User: What surface does this 70-residue minibinder cover on the Rab-GAP TBC domain of Xenopus laevis TBC1 domain family member 23?

Target: PVPCDLRTKVWKIALNVSGKGDSLASWDGSLDLQEQPLIHRDCQNLIDRLSVAEERKTALLEDIESVVTFYCKSRNVKYQEDASWIHLLNPLVGLQLPRSDLYNCFYAIMNKYIPRDCNRKGKPFHLFRLLLQYHEPELCSFLDTKKITPDLYALNWFGSLFAFHCSVEVTQAIWDNYLQQA

Starting binder: MSELLRRAFSVLARFYPALMEVLRKYEEEGDPELTEETYLRILEEVARRAGDEEAVRAMEGIRELIRRRQ

Structure prediction before any mutation:
Amino acid sequence: PVPCDLRTKVWKIALNVSGKGDSLASWDGSLDLQEQPLIHRDCQNLIDRLSVAEERKTALLEDIESVVTFYCKSRNVKYQEDASWIHLLNPLVGLQLPRSDLYNCFYAIMNKYIPRDCNRKGKPFHLFRLLLQYHEPELCSFLDTKKITPDLYALNWFGSLFAFHCSVEVTQAIWDNYLQQA
Amino acid sequence: MSELLRRAFSVLARFYPALMEVLRKYEEEGDPELTEETYLRILEEVARRAGDEEAVRAMEGIRELIRRRQ
């Protein structure tokens, strides 16, 4: 695990964002997507669930809503209610990153660790089932018998790099391990 | 149920970086034909990228047995 006071530096280096410029520099900051109310609601819910000092909440909400909105605009993604990937922000918020670094880390994680297509019968779930069958054959057989396919329980694990269901502390420990291997 | 899901979570978390490297490869190159040999090759590749030498040796052994039957 990475000591807390070094995590920001370690992650920025591992994600190759230390030398990146401000990806948001040419954006006018408009929060005007048709689905903007959903984005705002989900960002507010995220902040409310995190142990964030009250005096930081307003500025942080502006930062994360901007990150999500810019991602959707720049990648031509329509934000869907309860998107798993918004939770990638959970462990990043605690690093107290400037907005530009926050976006660059978020984007790097999306590209490196989030499958492009999490179709219910898609390749990520198929490969995971193969791994499960090899490493936990009795469990895999039990789940097959109950018709519990990986998409029913692992969608958010893949979609949020485990951040959805784990505490910030646990998520940071997992990500420390992954990013030190890079 | 919670214990069962924790076991499944542990498998995915352990192999996730290696799994994503394999997944990215196939997203770029196209899906391989899924035969018995290709299935084992995919598992070996994930194990190798994860540094799981015991699993790699086990899968190499299984592939050798299959090859001898051909």

Model: A mostly helical, hydrophobic surface, including target L131, W157, F158 and F162. The binder's first helix supplies most contacts. All structures and binding outcomes here are computed, with no measurements behind them.

User: Suppose the binder carries I62R. Does it become a poorer binder?

Model: No, a slightly better one is predicted, and it becomes the incumbent, the design to beat. In helix 3, I62 has no steady target contact, whereas arginine grazes target Y134, too little to explain the gain.

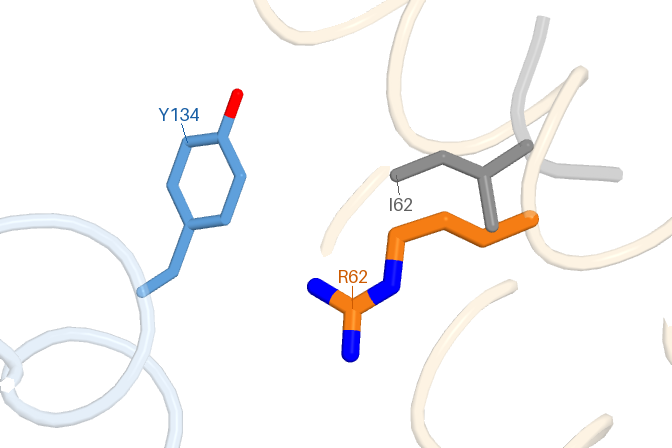
I62R beside target Y134, with the old side chain gray, the new orange and the target blue. Throughout, dashed lines are the polar contacts of just the one model drawn; some don't hold up in repeat predictions, and the text doesn't count them.

User: Should L4I+V11I be avoided?

Model: Not necessarily; it is predicted to be neutral, so the incumbent stays. Both helix 1 positions keep their partners, while I4 adds target L143 and I11 adds target E136. Similar hydrophobic side chains seem tolerated here.

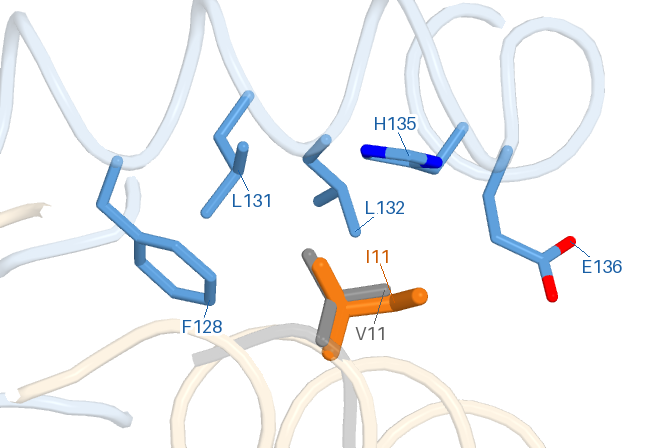
V11I among target L131, L132, H135 and E136.

User: How does L12W stack up against the incumbent?

Model: Slightly ahead in predicted binding, and it is kept. Like leucine, tryptophan sits against target F128, W157, F158 and F162. Its larger rings may fill this aromatic patch better, though binder F9 loses some packing.

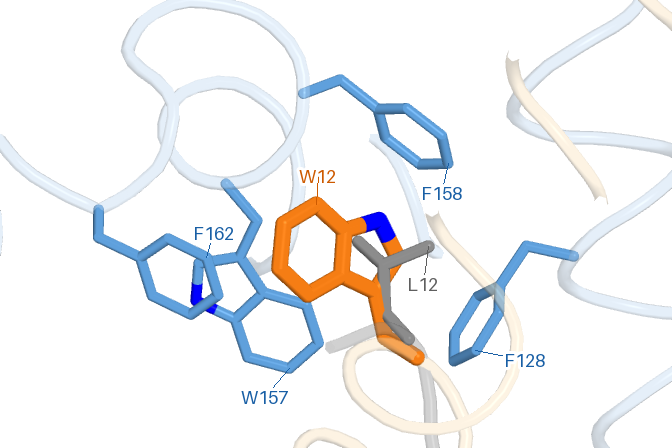
L12W among target F128, W157, F158 and F162.

User: What's the binding outcome of P17F?

Model: A predicted reduction, so it is dropped. Phenylalanine keeps proline's contacts with target Y178 and Q181 and adds Y113, but binder Y16 and L19 each lose a partner. The bulky ring may unsettle its helix 1 neighbours.

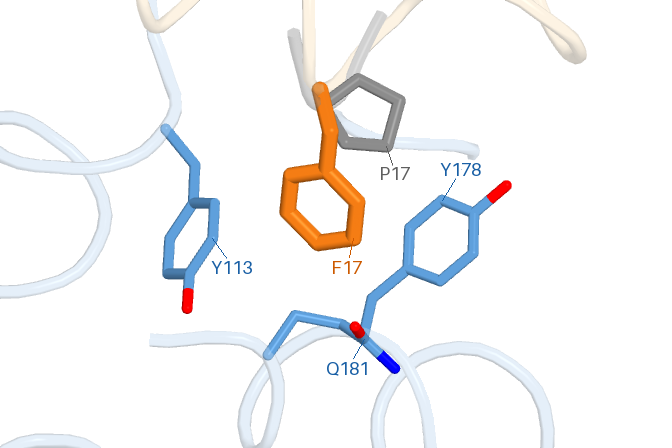
P17F near target Y113, Y178 and Q181.

User: Say we introduce L4I+W12L. Gain, loss, or no real change?

Model: A modelled loss; the incumbent stays. I4 adds target L143, and L12 meets the same aromatic residues as tryptophan. Reduced bulk might matter in this background, but the two effects aren't separated.

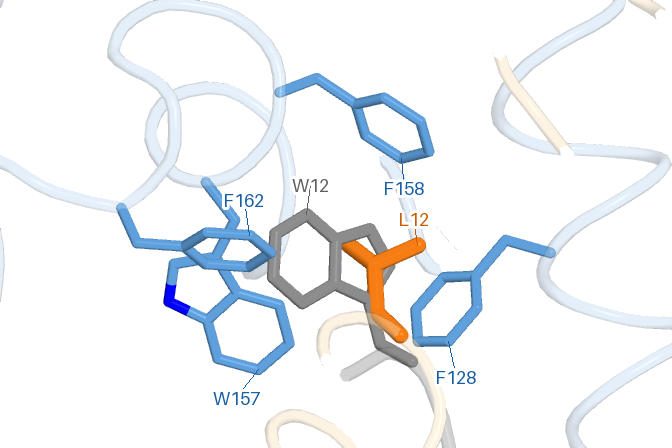
W12L among target F128, W157, F158 and F162.

User: In your view, is Y16F+L34F a gain or a loss?

Model: Seemingly a wash in the predictions, and neither is kept. Without its hydroxyl, binder position 16 loses a hydrogen bond to the backbone of target Y113, but it picks up target Y178. In the binder's loop, F34 rests against target K123, which leucine only brushes. These changes may offset each other.

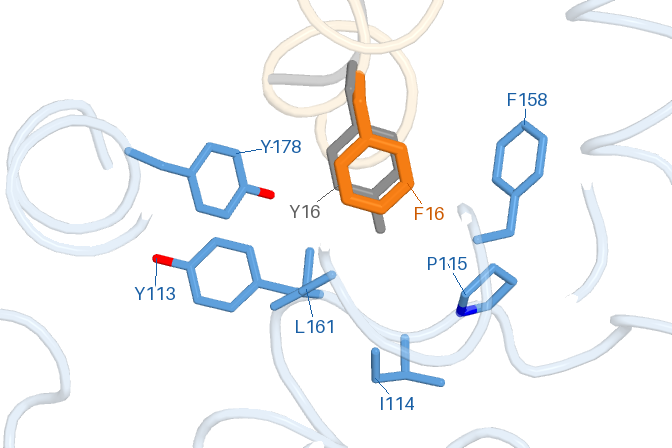
Y16F near target Y113, F158, L161 and Y178.

User: Suppose L4I+W12L+R62I is present. Is the binder poorer?

Model: Yes, predicted binding is poorer, so the incumbent holds. I4 reaches target L143, L12 keeps the aromatic partners, and I62 loses the faint touch on target Y134. Undoing both earlier slight gains plausibly explains the decline.

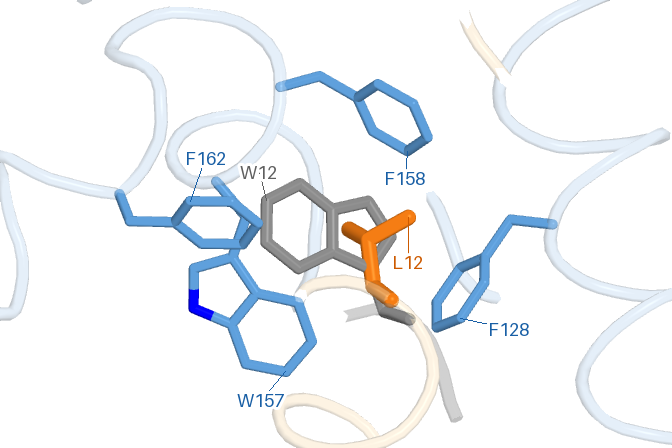
W12L facing target F128, W157, F158 and F162.

User: Should L4M+E27D be avoided?

Model: Yes, computed binding drops, and the variant is discarded. Methionine keeps leucine's contacts with target L139 and F142. Late in helix 1, E27 forms a salt bridge with target R116 and a hydrogen bond to its backbone; the shorter aspartate hardly reaches it. That lost reach is the likelier cause, though it isn't isolated.

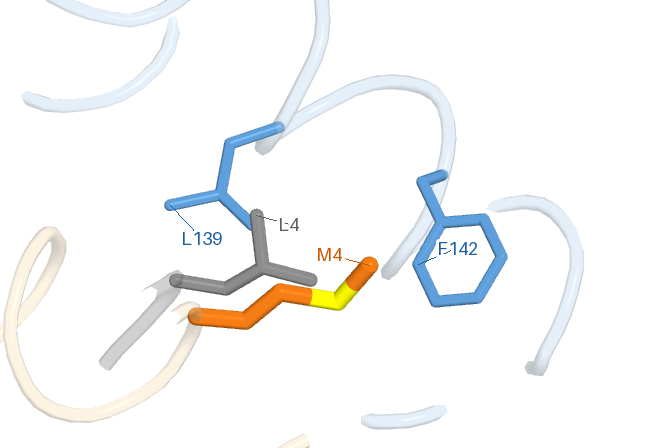
L4M beside target L139 and F142.

User: How does W12L+F15Y+E21R compare with the incumbent?

Model: Roughly level in predicted binding, so nothing carries forward. L12 keeps tryptophan's partners. Y15 retains packing against target L131 and H135 and adds a hydrogen bond to H135, perhaps compensating for the smaller L12. R21 loses glutamate's marginal contact with target A182.

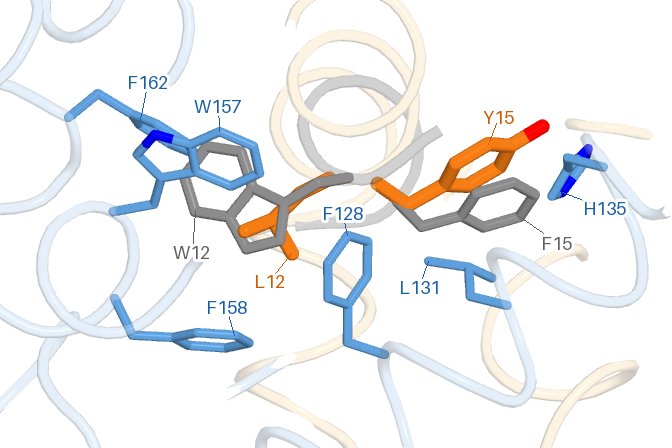
W12L+F15Y with target F128, L131, H135 and W157.

User: What does A8T+W12I do to binding?

Model: A reduction is predicted; the incumbent stays. A8 lies against target L132 and W157, and threonine adds F128 and Y153. I12 keeps the aromatic partners. Both new residues are beta-branched, which may strain helix 1, and threonine brings a hydroxyl into hydrophobic surroundings.

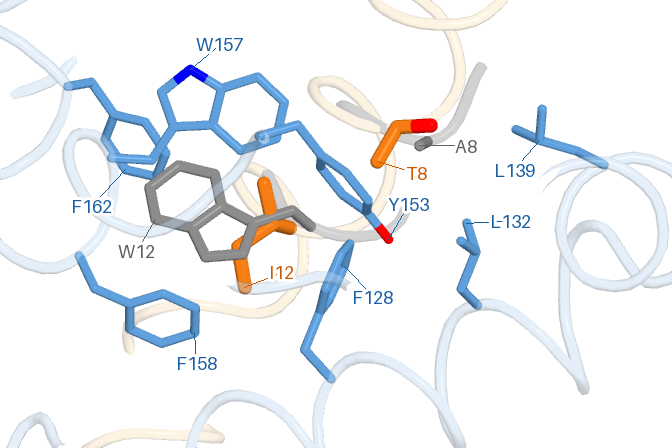
A8T+W12I with target F128, L132, Y153 and W157.

User: Say we engineer in P17L+L34G+L43E. Gain, loss, or no real change?

Model: A large predicted loss, so none is kept. L17 adds target Y113, while G34 gives up a light touch on target K123. In helix 2, L43 contacts target L130 and L131, but glutamate keeps only L130. A charge against these leucines is probably costly, though replacing proline or loosening the loop could contribute.

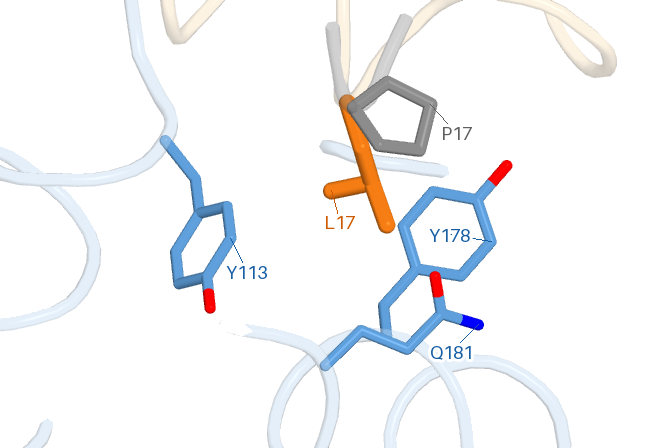
P17L near target Y113, Y178 and Q181.

User: Would you call W12L+F15Y+L23I a gain or a loss?

Model: Seemingly a gain, as modelled, making it the new incumbent. L12 keeps the aromatic partners and Y15 again hydrogen-bonds to target H135. L23 contacts target P115, K123 and P124; isoleucine keeps only P124. Comparison with the level W12L+F15Y+E21R variant suggests that I23 helps or R21 hurts, but the contacts don't settle which.

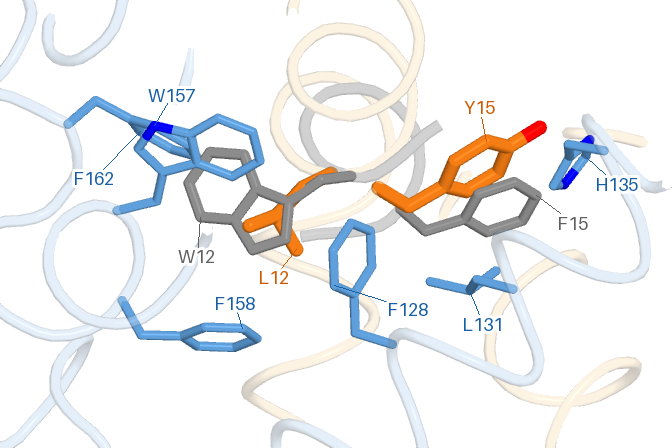
W12L+F15Y with target L131, H135, F158 and F162.

User: Suppose L4I+Y15H+L34E is added. Does binding weaken?

Model: No, it is expected to be about as good, and the incumbent stays. I4 adds target L143, and histidine preserves tyrosine's packing and hydrogen bond with target H135. Unlike the disengaged L34, E34 forms a salt bridge with target K123, but binder D31 loses its own, possibly an even trade.

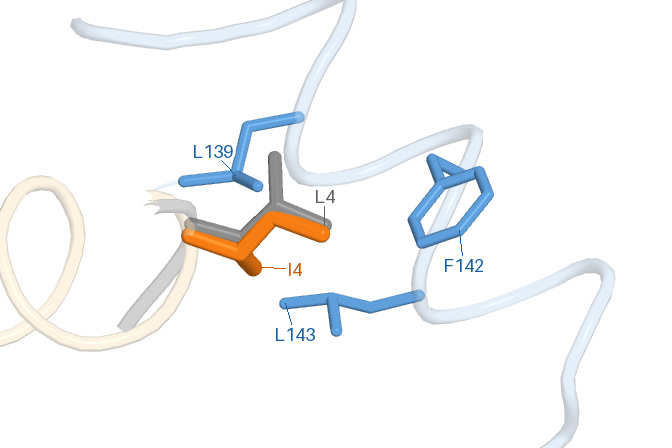
L4I beside target L139, F142 and L143.

User: Should V11I+R41Q be avoided?

Model: Not necessarily; predicted binding is about unchanged, and neither is adopted. I11 keeps valine's partners and reaches target E136, while binder R7 loses its packing there. Position 41, in helix 2, has no steady target contact either way.

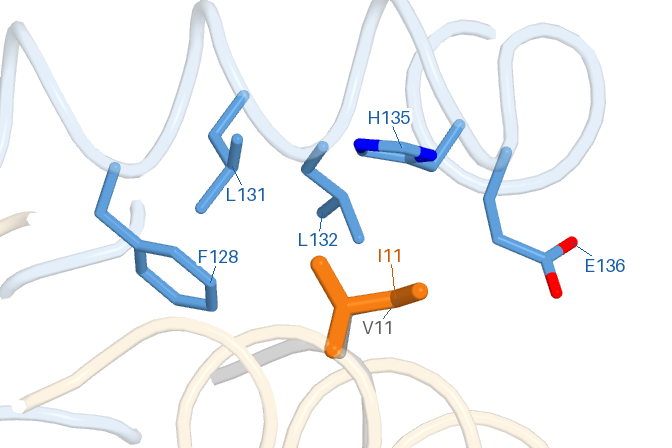
V11I near target L131, L132, H135 and E136.

User: How does Y16F+D52Q stack up against the incumbent?

Model: Ahead in predicted binding, and both are kept. F16 loses hydrogen bonds to the backbones of target Y113 and F158, yet still nestles against both, along with L161, F162 and Y178. Binder loop position 52 only skims target H135 before and after. The contacts don't explain the gain, and neither mutation is isolated.

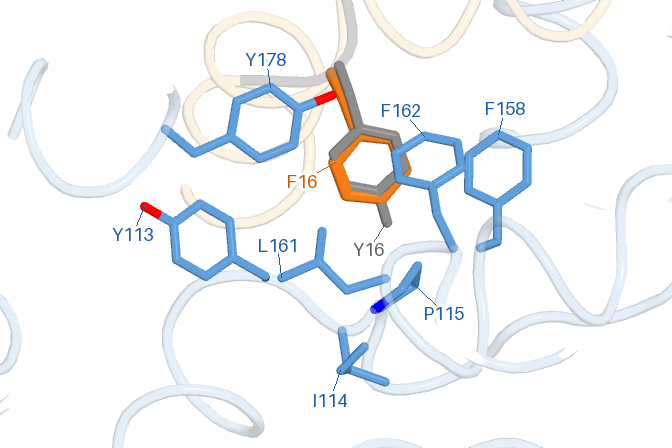
Y16F among target Y113, F158, L161, F162 and Y178.

User: Which design is best overall, and what does this target want?

Model: The best carries F15Y+Y16F+L23I+D52Q+I62R, with leucine restored at 12, and is predicted to bind far better than the start.

Final binder: MSELLRRAFSVLARYFPALMEVIRKYEEEGDPELTEETYLRILEEVARRAGQEEAVRAMEGRRELIRRRQ

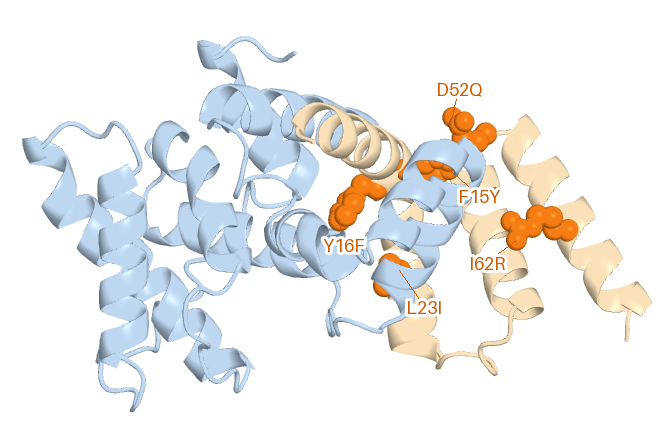
The final complex, with the target pale blue, the binder pale orange and side chains differing from the start as orange spheres.

The predictions favor a hydrophobic face on binder helix 1: leucine or isoleucine at 4, small A8, and F9, leucine or tryptophan at 12, and an aromatic ring at 16 against the target's aromatic patch. Position 16 needs no hydroxyl, while 15 suits a ring that can hydrogen-bond to target H135. Binder I23 covers target P124, and L43 covers target L130 and L131. Around these, binder R7, E27 and D31 meet target E136, R116 and K123 respectively.

They disfavor phenylalanine in place of P17 and, judging only from combined mutations, beta-branched residues at 8 and 12, a shorter acid at 27, and a charge at 43.